# Mutations in a minibinder against an Ivy family lysozyme inhibitor

The target was an Ivy family c-type lysozyme inhibitor from an unclassified Bradyrhizobium.

Target sequence: MQWQFRLGLVVMYVACSPAIAAEPYLSNMIKKPAYAQTLKSLLDHAGNLPSWTQEVLKPKGARVESTAIHAAINGTVYDVFFSCEPHNCNAAALVVMFAPNGTQAWGALLKEGTISYLGTPSDAQQAVLKKELGPKL

Starting binder: GDDRYRFVAIVIFEDDDDDDEFFEIYFYRIDDRGQRREFRERFYYDDDGIAEKFADVFEDFFSLQ

Structure prediction before any mutation:
Amino acid sequence: MQWQFRLGLVVMYVACSPAIAAEPYLSNMIKKPAYAQTLKSLLDHAGNLPSWTQEVLKPKGARVESTAIHAAINGTVYDVFFSCEPHNCNAAALVVMFAPNGTQAWGALLKEGTISYLGTPSDAQQAVLKKELGPKL
Amino acid sequence: GDDRYRFVAIVIFEDDDDDDEFFEIYFYRIDDRGQRREFRERFYYDDDGIAEKFADVFEDFFSLQ
Repeated sequence: MQWQFRLGLVVMYVACSPAIAAEPYLSNMIKKPAYAQTLKSLLDHAGNLPSWTQEVLKPKGARVESTAIHAAINGTVYDVFFSCEPHNCNAAALVVMFAPNGTQAWGALLKEGTISYLGTPSDAQQAVLKKELGPKL
Repeated sequence: GDDRYRFVAIVIFEDDDDDDEFFEIYFYRIDDRGQRREFRERFYYDDDGIAEKFADVFEDFFSLQ
């Protein structure tokens, strides 16, 4: 089956639908030094993280990732990114939230049925992070 | 609501910064606010492993549901 037809249509359709398709992936953002350093610091200070989370630090790491969403809390807009372990996304996921310009980060980890928070997020930040951990309903 | 992931595309390309061959799958879901969330996953392969890597695509797609 020729994939080109579907890829061509998707590319042209996405290019003609600018409101949704413009958001970066986390792997794109961490090519910027501020985001990379801030994310590494967040994960290094968390302790005892599952080994798959190390892939999130690599621009070409093996993981599933989402585009950014934007969350406004008290007038500040945060960039929020979902990642999960391949083959295990319903049980192993990490959401990362960045302050503007990547100056600080917070997170939420889903591991073994438990949610834990990274970087001491506020109650409002925790609510956003938990919501973005996935479609648990 | 519709919480299933929807397949969009597979993109096969060589990265000038990397000797490895890879492809990515792109998919989306509609979140509980009606917003489209786009996702991707990259798969590296060698000449002997591409069929196995396509099987990984389907396993990952099902694991997100």

All structures and effects on binding described here were computational predictions, not measurements.

## F39M and R40L

Given F39M and R40L, the candidate was expected to bind less well than its parent, the starting design. In the parent's third strand, F39 lay against target V64, S66 and F82. Binder R40 rested on target Y25, hydrogen-bonded to S27, and held E65 through both backbone pairing and a salt bridge. The candidate could not be placed reliably. Leucine's lack of arginine's polar group was a plausible cause, although the mutations were not separated.

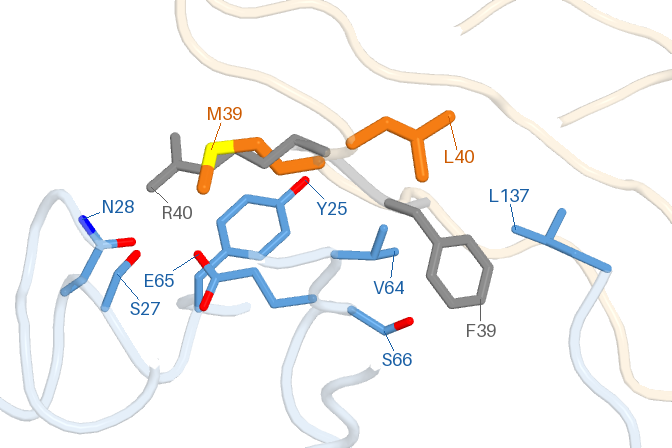
F39M and R40L near target Y25, S27, V64, E65 and S66, with old side chains gray, new ones orange and target residues blue. Throughout, dashed lines are the polar contacts of just the one model drawn; only those that persist from model to model count as bonds in the text.

## V11I and Y44D

For V11I and Y44D, the predicted outcome was essentially unchanged affinity. In the first strand, I11 grazed target M12 and V14, where valine had had no stable partner. In the third, D44 gave up the tyrosine's packing and hydrogen bond with target K60. The binder shifted and its D19 formed a salt bridge with that lysine, perhaps compensating. Neither mutation was kept.

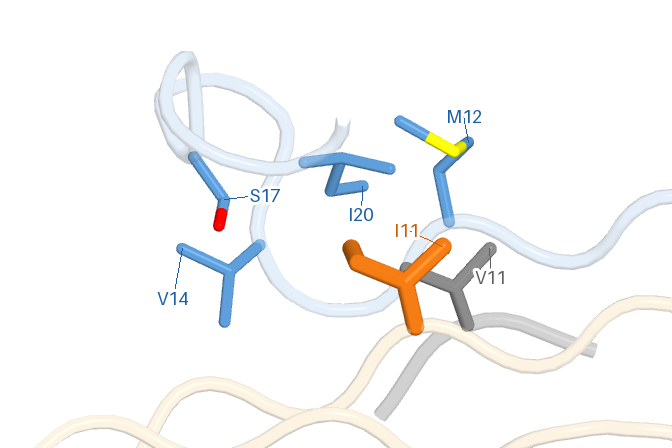
V11I near target M12 and V14, with the old binder superimposed on the new pose.

## I10L, R40Y and R42M

The candidate carrying I10L, R40Y and R42M was modelled as probably looser than the parent, and its position was uncertain. Binder I10, in the first strand, had only brushed target L7, and R42, in the third, had only brushed target K60 and R63. Removal of the far more engaged R40 side chain therefore seemed the likeliest cause.

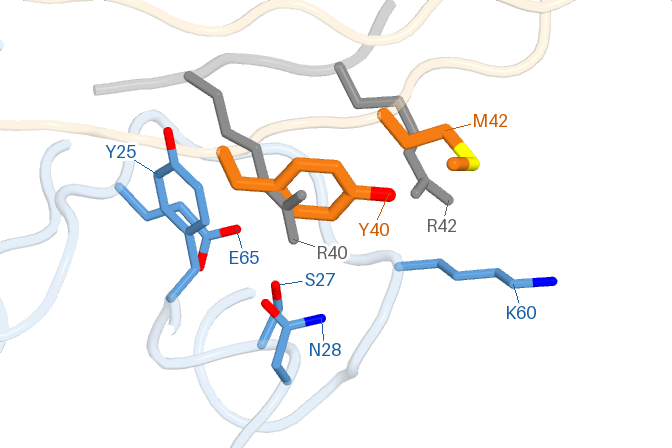
R40Y and R42M, overlaid on the parent's pose, near target Y25, S27, K60 and E65.

## R37L

R37L was predicted to weaken affinity. This third-strand arginine had hydrogen-bonded to target S66, leaned on I69 and formed a salt bridge with E132. No dependable binding mode emerged with leucine, suggesting that a hydrophobic side chain could not replace arginine's reach and polar interactions.

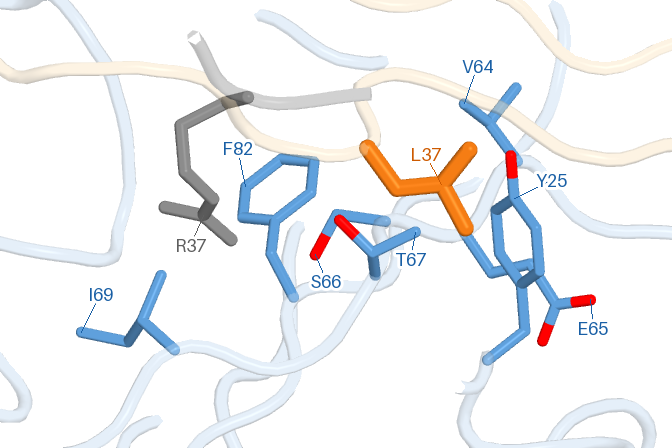
R37L, overlaid on the parent's pose, near target S66, T67 and I69.

## F39M and Y44K

With F39M and Y44K, the candidate was expected to surpass the parent in binding, and both mutations were carried forward. M39 retained packing against target S66 and F82 while exchanging V64 for E65. K44 lost the tyrosine's hold on target K60. As the binder shifted, its E38 met target T67, its R42 hydrogen-bonded to the backbone of target P59, and its S63 reached target N90. The gain may have come from this resettling, and neither mutation could be credited alone.

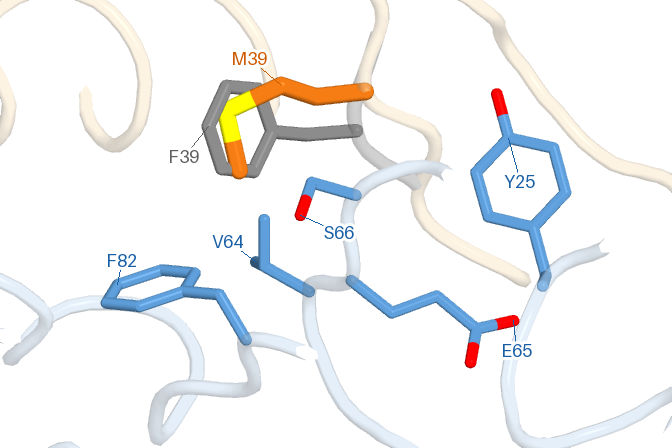
F39M beside target V64, E65, S66 and F82.

## R40L and R42I

The predicted outcome of R40L with R42I was a large loss of affinity. The pair removed the arginine side chains that had engaged target Y25, S27 and E65 from position 40, and target P59 and K60 from position 42. Neither aliphatic side chain could supply hydrogen bonds, which might explain the lack of a convincing complex.

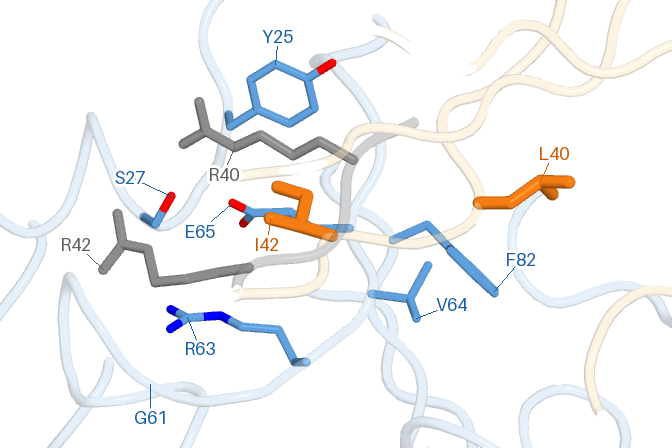
R40L and R42I, overlaid on the parent's pose, near target Y25, S27, R63 and E65.

## Y5Q, D20R and L64Y

Together, Y5Q, D20R and L64Y gave looser computed binding and no reliable placement. Only L64, in the binder's terminal loop, had touched the target consistently, at F82 and C89. Tyrosine may have fitted poorly there, but indirect effects from first-strand Y5Q or the loop charge reversal D20R remained possible.

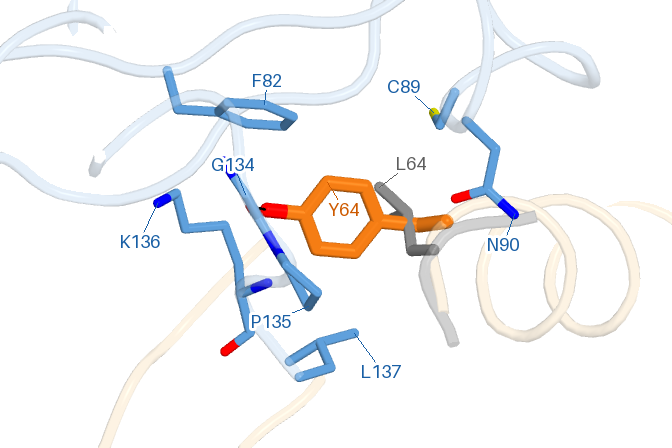
L64Y near target F82, C89 and N90.

## R42Y, A55G and D60E

R42Y, A55G and D60E were predicted to reduce affinity, and left the binding geometry unresolved. In the parent's helix, D60 had fitted against target V64, P86 and C89 and hydrogen-bonded to the H87 backbone, an arrangement that the longer glutamate might have disturbed. R42Y also replaced the partner of target P59, while glycine at the noncontacting position 55 could have loosened the helix.

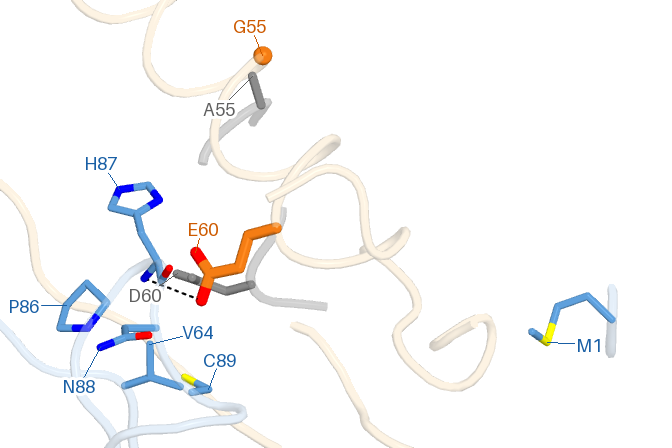
D60E and A55G with target V64, P86, H87 and C89.

## R40E

Given R40E alone, the candidate was expected to fall far short of the parent in binding. No trustworthy pose was found. The mutation removed the side chain that had engaged target Y25 and S27, and put a negative charge where a positive one had paired with target E65. This was direct evidence that the site favored arginine over an acid, probably in part through charge complementarity.

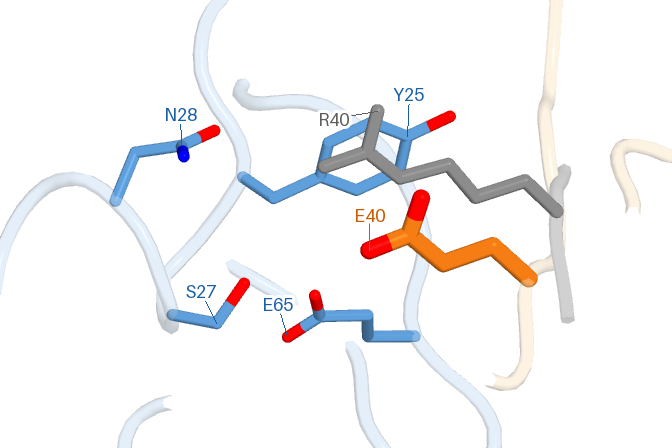
R40E near target Y25, S27, N28 and E65.

## F54R, F58L and L64R

For F54R, F58L and L64R, the prediction was a loss of affinity, with no settled complex. R64 introduced charge where leucine had rested on target F82 and C89. The two helical phenylalanines had made no lasting target contacts, so any harm from replacing them might have acted through the binder's fold.

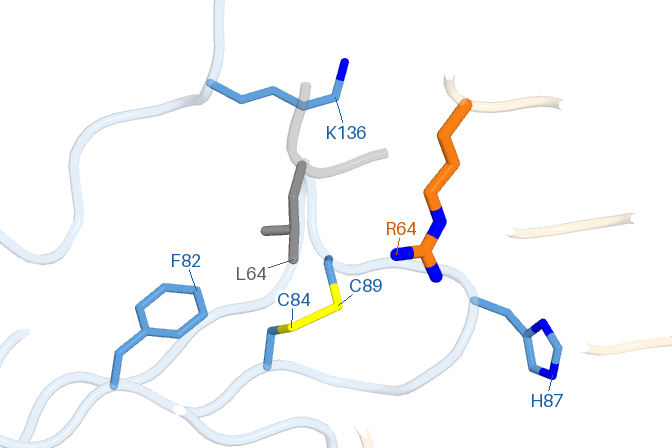
L64R, overlaid on the parent's pose, near target F82, C89 and K136.

## F58L, D60G and F62L

The helix mutations F58L, D60G and F62L were modelled as probably loosening binding. Of these positions, only D60 had steadily engaged the target, including the loop around H87. Glycine removed that side chain and may have destabilized the helix, although the candidate's uncertain placement prevented a firm explanation.

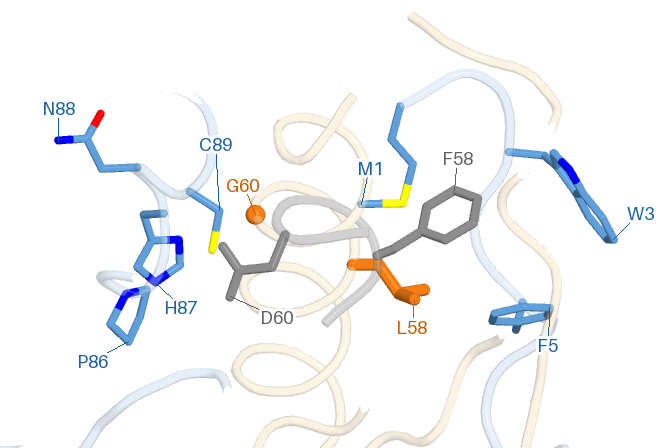
D60G and F58L, overlaid on the parent's pose, with target P86, H87, N88 and C89.

## E41A, R42I and L64N

E41A, R42I and L64N were predicted to improve affinity, and this candidate became the parent. I42 lay against target K60 and R63 and paired its backbone with that of R63, in place of arginine's bond to target P59. Isoleucine's preference for strands may have helped extend the pairing. A41 only skimmed target R63 and V64, and N64 released target F82 and C89.

In the shifted pose, binder F43 reached target P86 and binder D60 gained a hydrogen bond to the target's N88 backbone, while binder Y26 and E38 lost contacts with target Y25. The success of a candidate containing I42 also implicated R40L in the earlier result for R40L with R42I.

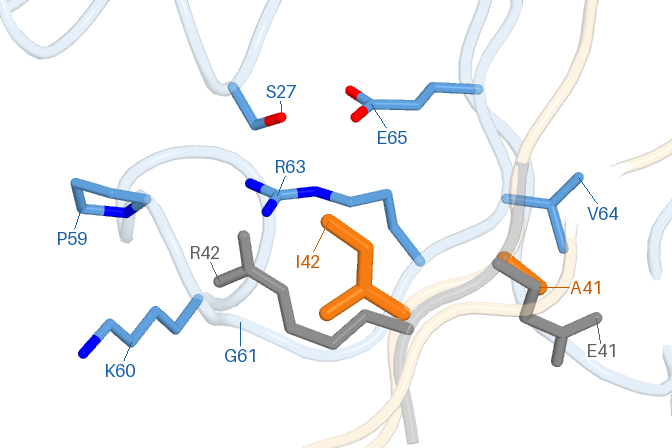
R42I and E41A beside target P59, K60, R63 and V64.

## D56W

With D56W, the candidate was expected to bind far better than the parent, and the mutation was retained. The helical aspartate had touched only target H87, whereas tryptophan covered both P86 and H87. Its broad aromatic face probably suited these two rings better than a small carboxylate. Elsewhere, binder D16 gained a salt bridge with target R6.

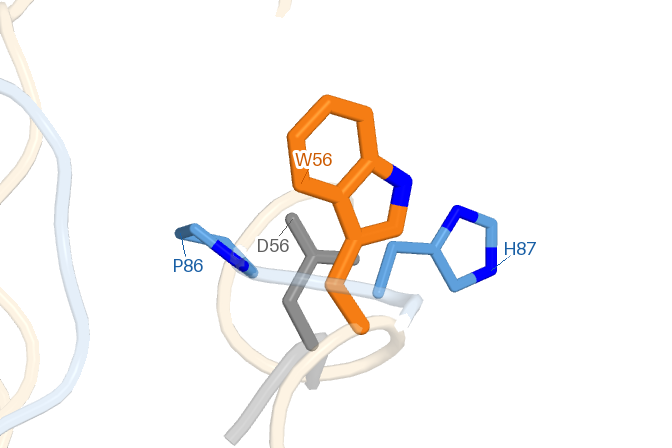
D56W beside target P86 and H87.

## V8M and E38W

The predicted result of V8M and E38W was lower affinity. In the first strand, M8 lost valine's packing against target Y13. In the third, W38 preserved backbone pairing with target T67 but lost a further hydrogen bond to it. The binder moved, gaining contacts with target Y25 and F82 but losing the D16 salt bridge to target R6 and some packing on target S66 and H87. These losses apparently outweighed the gains.

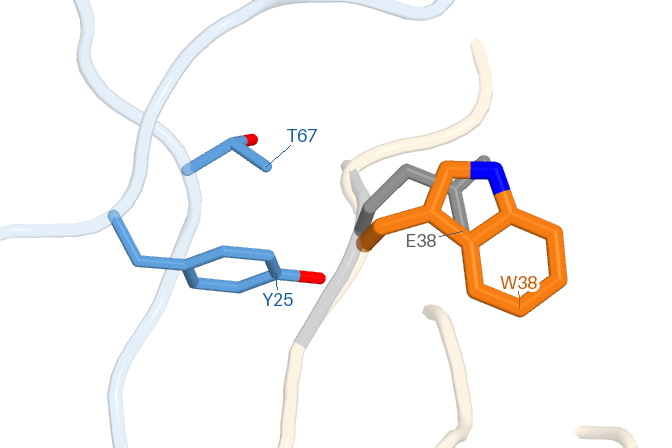
E38W near target Y25 and T67.

## F7I, R40L and I50T

F7I, R40L and I50T produced much looser modelled binding, without a credible pose. Binder F7, in the first strand, and I50, in the helix, had lacked stable target partners, whereas R40 by now also hydrogen-bonded to target N28. The result matched the other replacements of R40, though effects on folding could not be excluded.

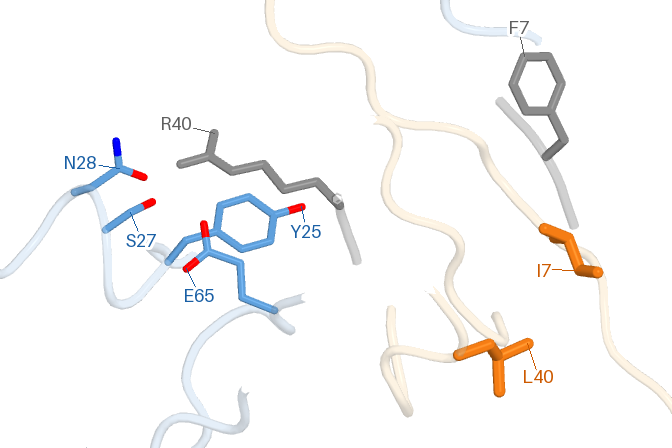
R40L and F7I, overlaid on the parent's pose, with target Y25, S27, N28 and E65.

## Q35I and F61V

Q35I and F61V were predicted to weaken affinity greatly. Third-strand position 35 made no persistent contact before or after. Helical F61 had nestled against target V64 and C89, and valine held neither, making lost hydrophobic packing the likelier cause. The binder also shifted, losing contacts with target R6 and bringing its R33 near the like-charged target K131.

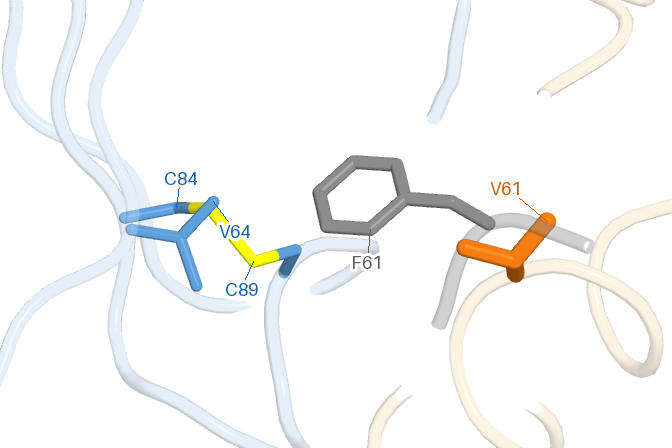
F61V near target V64, C84 and C89.

## The design carrying F39M, E41A, R42I, Y44K, D56W and L64N

The D56W candidate was the best overall, with a confidently modelled interface and far better predicted binding than the starting design.

Final binder: GDDRYRFVAIVIFEDDDDDDEFFEIYFYRIDDRGQRREMRAIFKYDDDGIAEKFAWVFEDFFSNQ

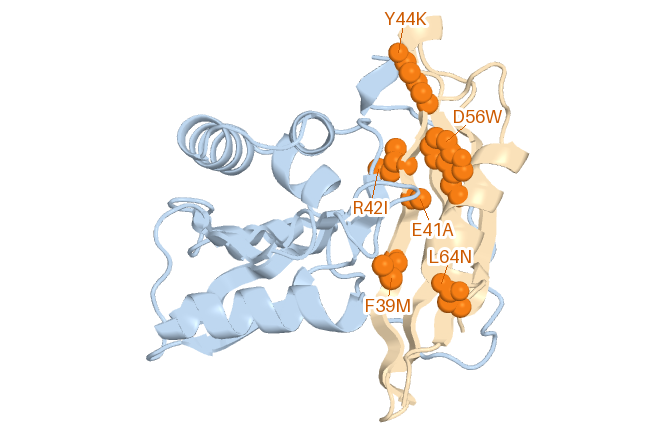
The whole final complex, with the target pale blue, the binder pale orange and side chains differing from the start as orange spheres.

The predictions favored a binder strand whose positions 38, 40 and 42 paired with the backbone of target T67, E65 and R63. Along it, they favored arginines at 37 and 40, facing target E132 and E65, and hydrophobic residues at 39, 42 and 43, although M39 and I42 arrived only alongside other mutations. On the binder's helix, they favored tryptophan at 56 against target P86 and H87, aspartate at 60 for the backbone of target H87 to C89, and phenylalanine at 61 against target V64 and C89.

The clearest changes to avoid were loss of binder R37 or R40, especially charge reversal at 40. Shrinking F61 or replacing D60 also appeared unfavorable, on the less direct evidence of combined mutations.